A protein surface built largely from helices poses a chemical problem: nonpolar side chains sit beside charged ones, and a binder has to cover the former without stranding the latter away from water or a partner. The target here was a bacterial DUF4186 domain-containing protein, and the binder was a 120-residue nanobody.

Target sequence: MRNLDDIFKALSKSAFRSKFHLKGKDLDYLRSKSLPVILVHAQDFIAERLAPAVLENDGKQTPFRGHPVFVAQHATACCCRGCLQKWHYIAKGRALTPAEEAYIVAVLERWLLEETKKLP

Starting nanobody: QVQLQESGGGLVQPGGSLRLSCAASGFPLSKGSPYWVRQAPEKGLEWVSTILKFGGTTYYKDSVKGRFTVSRDNAKNTLYLQMNSLKPEDAAQYYCATARREYGEIREYRGQGTQVTVSS

This is the structural model for those sequences.
């Protein structure tokens, strides 16, 4: 797990990660539900798709669209266990701890907050 | 089967207090991030408060911040909303809700609600 300022600085240097933004139906959905409800959804996505020690598709199932959390996961490199290991120093090959799940939600929250601040 | 049962609503004078309870059955509340929504006549559902799964982080709608406190008791599988300094604007049917992942989709569950009436 990393300091949030450090990981966001590193993410800002990635052309690929910097391309993701909230727009269209994903932005509309966040506005209609509010950020705290979207974070409730994020915890469920992380618990099912990332937390298990063994995943058949190892995070390759994170869609690029269809929910604001999916966009945030790709933007912050929280989209698969390989990315969590590379970018966030969270080892793969074991279940996520509760502390690691909370950390990932905090990363997603920060990105989603910053995205909504850029919009009128 | 997931079930949510709200209670503790009633009639109170402005400035009064109520404590709402939401008893969950069919799933452990500790594994979710339950939240409160409300609906006044002629209005849609409005998010009120959330308590996150790990870390116990709480969020509040701006108009209730400082007056309402969300909490949970995992041993009793119950979510609470302590409402102080009630205003006529807080009168609504209050629902607790939770998200649960089923068959690759997020499914939201909501109880029948409990009525809060604030008479001047």
């Amino acid at each position: 797990m990393r300091n949030l300022d450090d990981i966001f600085k590193a993410l800002s240097k990635s052309a690929f990660r910097s391309k993701f933004h909230l727009k269209g139906k994903d932005l509309d959905y966040l506005r209609s539900k509010s950020l705290p409800v979207i974070l409730v959804h994020a915890q469920d996505f992380i618990a099912e798709r990332l937390a298990p020690a063994v995943l058949e598709n190892d995070g390759k199932q994170t869609p690029f669209r269809g929910h604001p959390v999916f966009v945030a996961q790709h933007a912050t490199a929280c989209c698969c266990r390989g990315c969590l290991q590379k970018w966030h120093y969270i080892a793969k090959g074991r279940a996520l701890t509760p502390a690691e799940e909370a950390y990932i939600v905090a990363v997603l929250e920060r990105w989603l907050l910053e995205e909504t601040k850029k919009l009128p | 089967q997931v079930q949510l049962q709200e209670s503790g609503g009633g009639l109170v004078q402005p400035g009064g207090s109520l404590r709402l309870s939401c008893a969950a059955s069919g799933f452990p509340l500790s594994k979710g991030s339950p939240y409160w929504v409300r609906q006044a006549p002629e209005k849609g559902l409005e998010w009120v408060s959330t308590i996150l799964k790990f870390g116990g982080t709480t969020y509040y709608k701006d108009s209730v911040k400082g007056r309402f406190t969300v909490s949970r008791d995992n041993a009793k599988n119950t979510l609470y909303l302590q409402m102080n300094s009630l205003k006529p604007e807080d009168a609504a049917q209050y629902y607790c809700a939770t998200a649960r992942r089923e068959y690759g989709e997020i499914r939201e569950y909501r109880g029948q609600g409990t009525q809060v009436t604030v008479s001047s």

All structures and effects on binding were computed, not measured. Numbering runs sequentially along each chain and follows no antibody scheme. Residues belong to the binder unless identified as the target's. Each mutant was made from, and compared with, the best design so far, called the working design.

## Mutant 1: K53M

K53M replaced a CDR2 lysine whose partners were unknown, since the starting nanobody could not be placed reliably on the target. The prediction was essentially no change from the working design. The mutant's placement was also uncertain, and lysine stayed.

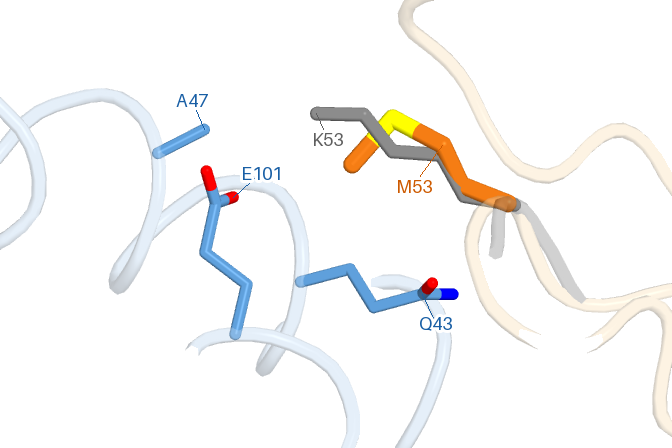
K53M near target Q43, A47 and E101, with the old side chain gray, the new one orange and target residues blue. Here and below, any dashes link polar atoms that lie close in one sampled model; the text goes by what most predictions agree on, which may be fewer bonds.

## Mutant 2: L52Y, A99N, R101K

L52Y in CDR2 came with A99N and R101K in CDR3, all at positions without established contacts. Predicted binding dropped. No dependable structure emerged to explain why, and the mutations were discarded.

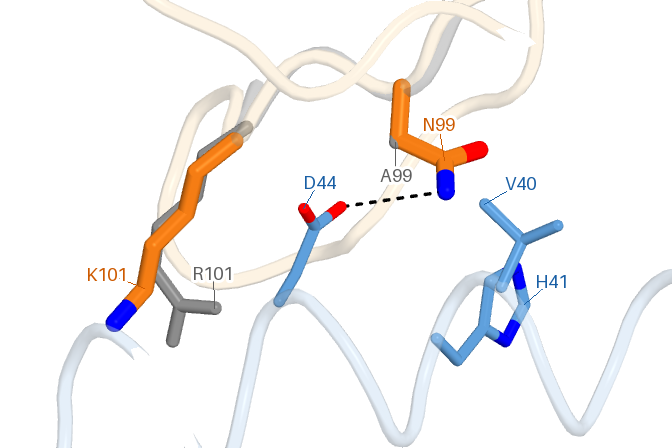
R101K and A99N near target V40, H41 and D44, with the old binder laid onto the new pose.

## Mutant 3: Y59D, R100S

Y59D added a negative charge to CDR2 and R100S removed a positive one from CDR3, again with the original partners unknown. Introducing them gave looser modelled binding. The complex remained too uncertain to suggest a cause, and neither was kept.

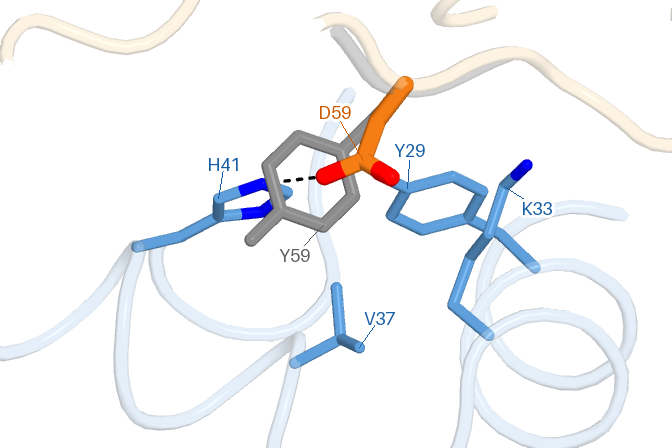
Y59D near target Y29, K33, V37 and H41, with the old binder laid onto the new pose.

## Mutant 4: S33I, Y59R, R101W

S33I, Y59R and R101W changed one residue in each CDR, none with assignable contacts. Predicted binding was judged worse than the working design's. With no trustworthy pose, the loss went unexplained, and the starting sequence stood.

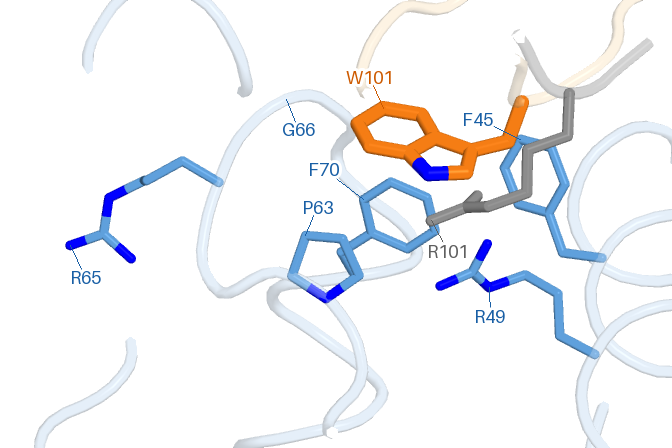
R101W near target F45, R49 and F70, with the old binder laid onto the new pose.

## Mutant 5: I106M

I106M exchanged a branched CDR3 side chain, its contacts undefined, for a longer, flexible one. The computed result was a large improvement, and this became the working design.

The nanobody now had a credible pose, with M106 against target H41, D44 and F45. Methionine probably adapted to the histidine and phenylalanine rings more readily than isoleucine, whose branch near the backbone restricts its shape.

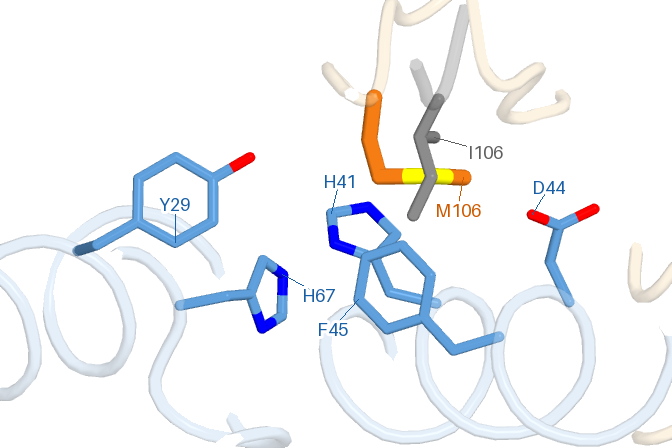
I106M with target Y29, H41, D44, F45 and H67.

## Mutant 6: P34M, F54V, T57I

P34M in CDR1 accompanied F54V and T57I in CDR2. F54 had rested against target Q43, P98, E101 and A102, while P34 and T57 had no consistent partners. Predicted binding rose, and all three were carried forward.

V54 kept those neighbours except target P98, while M34 grazed target V40 and I57 grazed target A102. E108 gained a salt bridge to target K33, although R101 approached the like-charged target R49, and S33, L52 and the K53 backbone lost interactions with target Q43. The interface seemed to have resettled, and no single mutation could be credited.

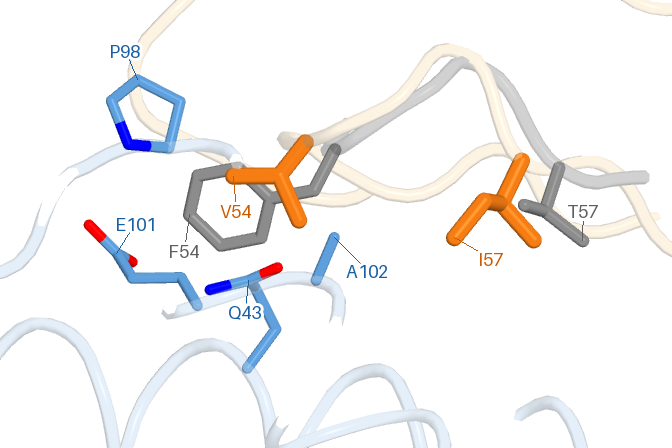
F54V and T57I with target Q43, P98, E101 and A102.

## Mutant 7: K53A, G55E, E108D

K53A removed a lysine that lay against target Q43 and paired with target E101. G55E altered an unengaged glycine, and E108D shortened the acid paired with target K33. Together they gave tighter modelled binding and entered the working design.

A53 made no lasting contact, E55 met target P98, and D108 kept the salt bridge while adding a hydrogen bond to target H41. These gains may have outweighed the lysine's lost contacts.

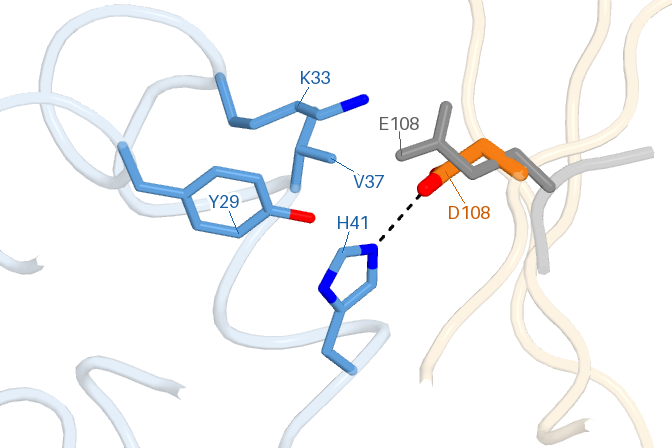
E108D with target Y29, K33, V37 and H41.

## Mutant 8: Y35V, G104I

Y35V shrank a CDR1 residue that covered target V37 and V40, and G104I enlarged a CDR3 glycine that brushed target R49. Predicted binding was judged far worse, and both were dropped.

I104 reached target F70, but V35 only skimmed target V40. Framework W47 left target V37, and T50 lost its hydrogen bond to the target P36 backbone. Valine was plausibly too small to cover this nonpolar patch, though losing glycine's flexibility could also have mattered.

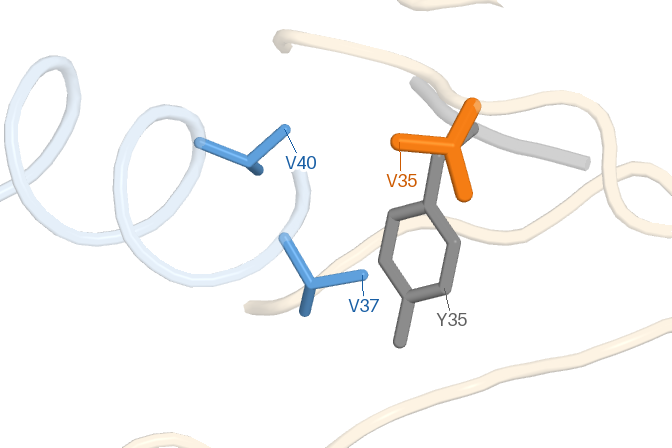
Y35V with target V37 and V40.

## Mutant 9: T50S, E55Q, D108E

T50S changed the CDR2 residue hydrogen-bonded to target P36, E55Q neutralised the acid beside target P98, and D108E lengthened the partner of target K33 and H41. The prediction was a large regression, so the working design stood.

S50 only grazed target P36 and V40, Q55 made glancing contacts, and E108 disengaged, although V54 gained a backbone hydrogen bond to target Q43. Even conservative mutations can upset polar geometry: threonine's methyl group may have helped aim its hydroxyl.

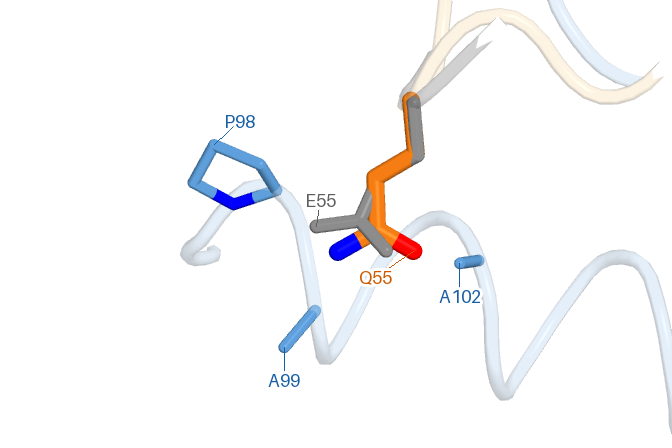
E55Q with target P98, A99 and A102.

## Mutant 10: G32A, R101D

G32A altered a CDR1 residue with no regular partner, and R101D reversed a CDR3 charge. R101 had touched target F45 and formed salt bridges with target D44 and E48, while lying near target R49. Modelled binding rose, and both mutations were kept.

D101 paired with target R49, made a backbone hydrogen bond to target D44 and still met target F45. A32 stayed off the target, while S33, T50 and E55 gained packing. Turning repulsion into attraction was a likely benefit, though alanine might also have steadied CDR1.

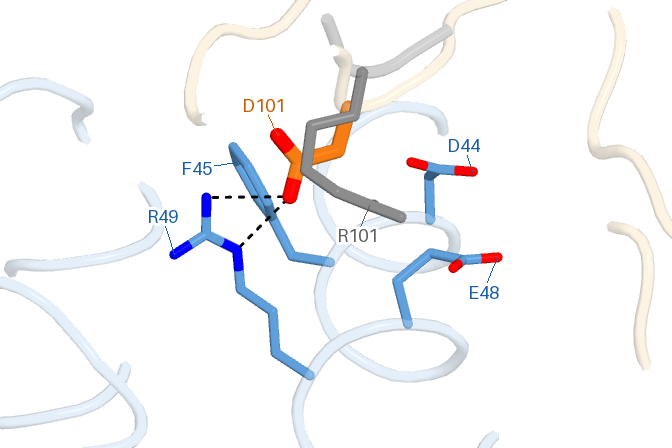
R101D with target D44, F45, E48 and R49.

## Mutant 11: E55G, D108E

E55G removed a side chain lying across target P98, A99 and A102, and D108E extended the acid engaging target K33 and H41. With both introduced, predicted binding held about steady, and the working design was unchanged.

G55 merely brushed target A102, but E108 kept both polar interactions this time. T50 shifted its packing, and M106 lost target D44. The contacts at position 55 therefore seemed dispensable, and glutamate at 108 tolerable when it stayed engaged.

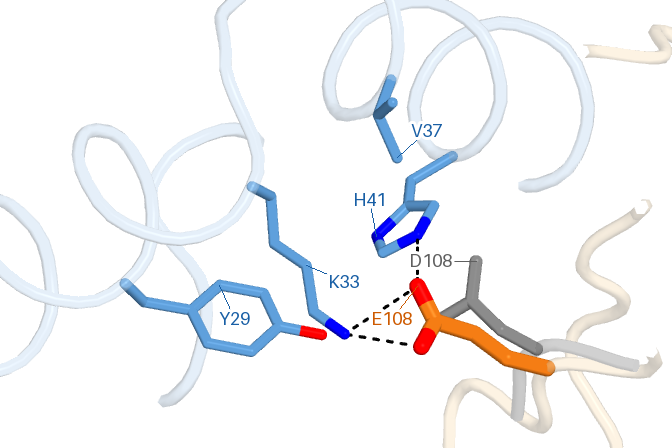
D108E with target Y29, K33, V37 and H41.

## Mutant 12: Y35A, L52Y, V54T

Y35A and L52Y changed two residues covering target V40, with Y35 also covering target V37. V54T added a hydroxyl among target Q43, P98, E101 and A102. Computed binding was judged far worse, and none was retained.

The nanobody could no longer be placed reliably. A cavity at 35, crowding at 52 and polarity at 54 were all possible causes.

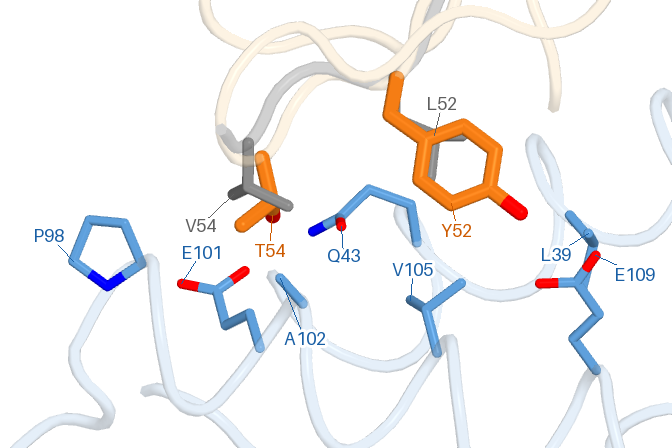
L52Y and V54T laid onto the earlier design's pose, near target L39, Q43, P98, E101 and A102.

## Mutant 13: Y59R, R100W

Y59R replaced a tyrosine that lay against target L39 and E109 and hydrogen-bonded to the latter. R100W replaced an arginine that grazed target D44. The modelled outcome was a large step back, and both were rejected.

R59 formed a salt bridge with target E109 but lost the packing, while W100 remained peripheral. S33, W47 and T50 also lost interactions. An exposed ion pair probably could not replace the ring's fit, although tryptophan's effect was not isolated.

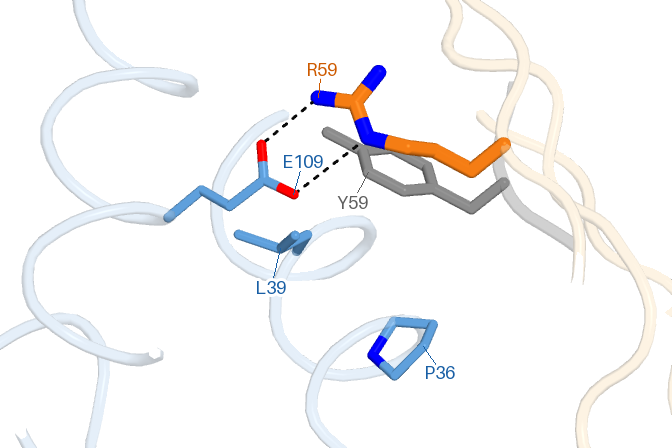
Y59R with target P36, L39 and E109.

## Mutant 14: S33H, E55L, M106N

S33H enlarged a residue beside target V40 and Q43, E55L changed the one over target P98, A99 and A102, and M106N shortened the one against target H41, D44 and F45. Predicted binding fell sharply, and the mutant was set aside.

No reliable pose remained. Losing methionine was a reasonable suspect given mutant 5, but either companion mutation could have contributed.

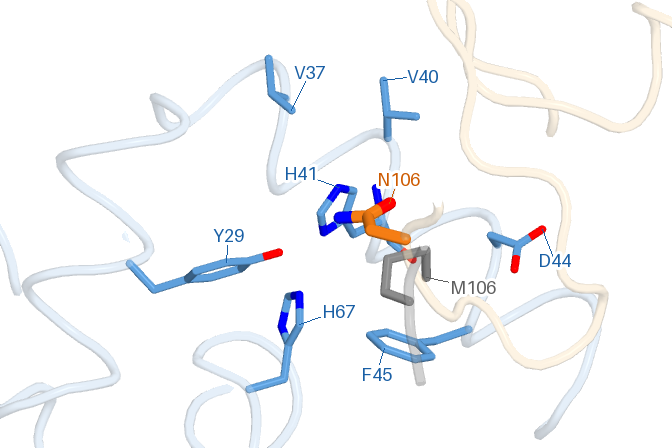
M106N laid onto the earlier design's pose, near target H41, D44 and F45.

## Mutant 15: V54T, D101R, D108E

V54T altered the valine among target Q43, P98, E101 and A102, while D101R and D108E changed the partners of target R49 and K33, respectively. Introducing them gave much looser predicted binding, and none was adopted.

T54 hydrogen-bonded to target Q43, but R101 put positive charge beside target R49, E108 disengaged, and T50 lost its hydrogen bond. One new polar contact apparently could not offset these changes.

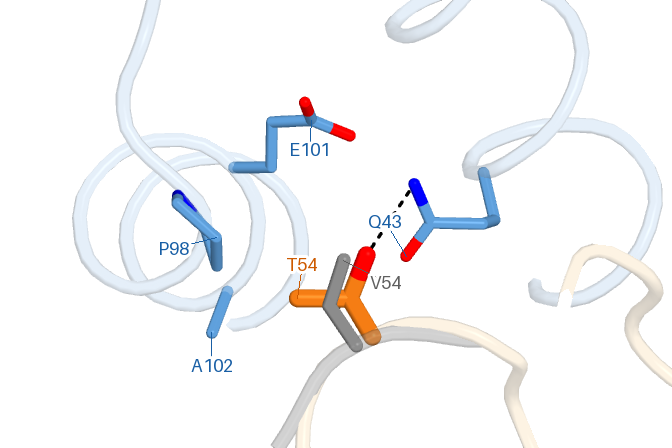
V54T with target Q43, P98, E101 and A102.

## Mutant 16: V54Y, A99Q, M106Y

V54Y, A99Q and M106Y all added bulk. V54 had sat between target Q43 and the helix bearing P98, binder A99 had skimmed target V40, H41 and D44, and M106 had met target H41, D44 and F45. Modelled binding was judged far worse, leaving the working design in place.

The new pose was too uncertain to interpret. Overcrowding was plausible, but could not be traced to one position.

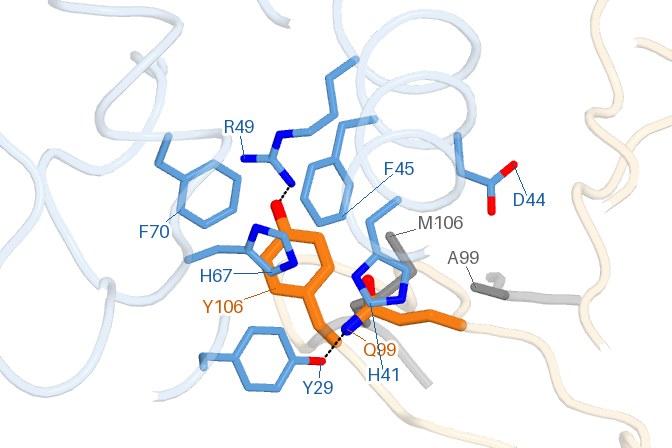
M106Y and A99Q near target Y29, H41, D44 and F45.

## Mutant 17: M34I, V54W

M34I changed a residue that grazed target V40, and V54W put a large ring where valine met target Q43, P98, E101 and A102. The prediction was a regression, and neither was kept.

I34 touched the target as lightly as methionine had, whereas W54 retained only target P98 and neighbouring contacts rearranged. Tryptophan probably fitted poorly in the space valine had occupied.

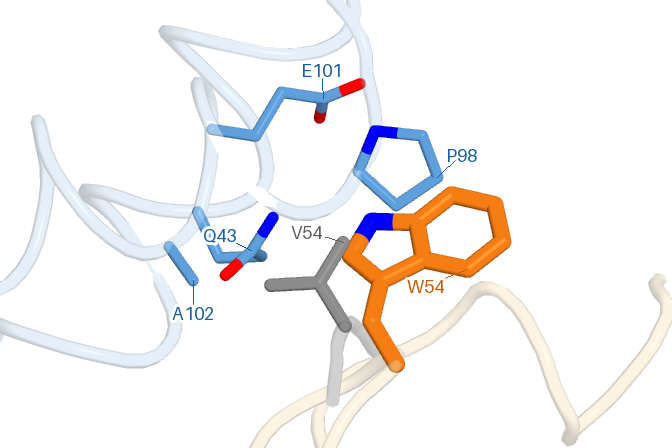
V54W with target Q43, P98, E101 and A102.

## Mutant 18: D101R, D108E

D101R and D108E restored two starting residues, replacing the aspartates that engaged target R49 and target K33 and H41, respectively. Predicted binding dropped, and the aspartates stayed.

R101 paired with target D44 and E48, but E108 had no stable partner, S33 left target Q43, and T50 lost both its hydrogen bond and its packing. The aspartates may together have supported a better seating of the whole nanobody.

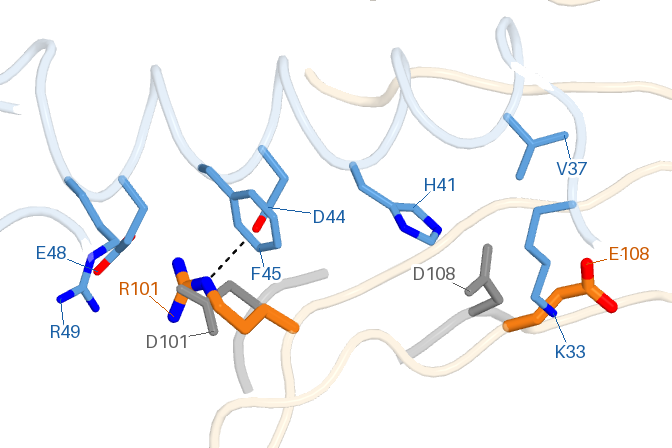
D101R and D108E with target K33, H41, D44, F45, E48 and R49.

## The final design and the target's preferences

Mutant 10 was the best overall, with a confidently modelled interface and far better predicted binding than the start. It carried G32A, P34M, K53A, F54V, G55E, T57I, R101D, I106M and E108D.

Final sequence: QVQLQESGGGLVQPGGSLRLSCAASGFPLSKASMYWVRQAPEKGLEWVSTILAVEGITYYKDSVKGRFTVSRDNAKNTLYLQMNSLKPEDAAQYYCATARDEYGEMRDYRGQGTQVTVSS

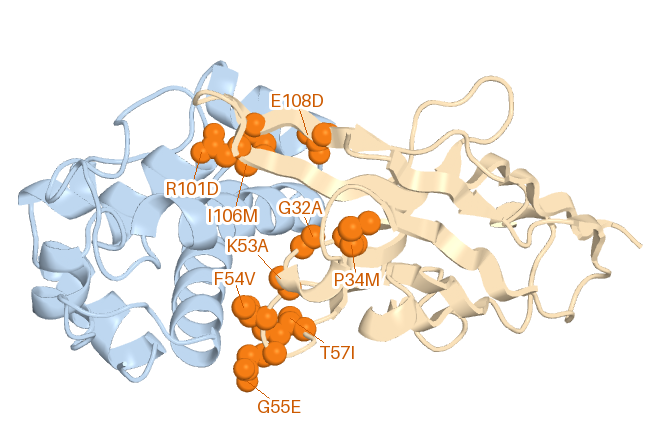
The whole final complex, with the target pale blue, the binder pale orange and side chains that differ from the start as orange spheres.

The predictions favoured covering the target's nonpolar P36, V37 and V40 with aromatic Y35 and W47 and aliphatic L52, flanked by a small S33 and by T50 with its hydrogen bond to the target backbone. Tyrosine at 59 supplied both packing on target L39 and a hydrogen bond to target E109. Compact, nonpolar valine suited position 54, with I57 nearby against target A102, while position 55 appeared less demanding.

In CDR3, they favoured flexible methionine at 106 against target H41, D44 and F45, the only gain isolated to one mutation. Short acids at 101 and 108 complemented target R49 and K33, whereas glutamate at 108 held its contacts less dependably.

The changes to avoid, inferred from combined mutations, were removing the rings at 35 or 59, placing large aromatics at 54, replacing methionine at 106 and returning positive charge to 101. New salt bridges or hydrogen bonds did not rescue predicted binding when the contacts around target P36, V37 and V40 were disturbed.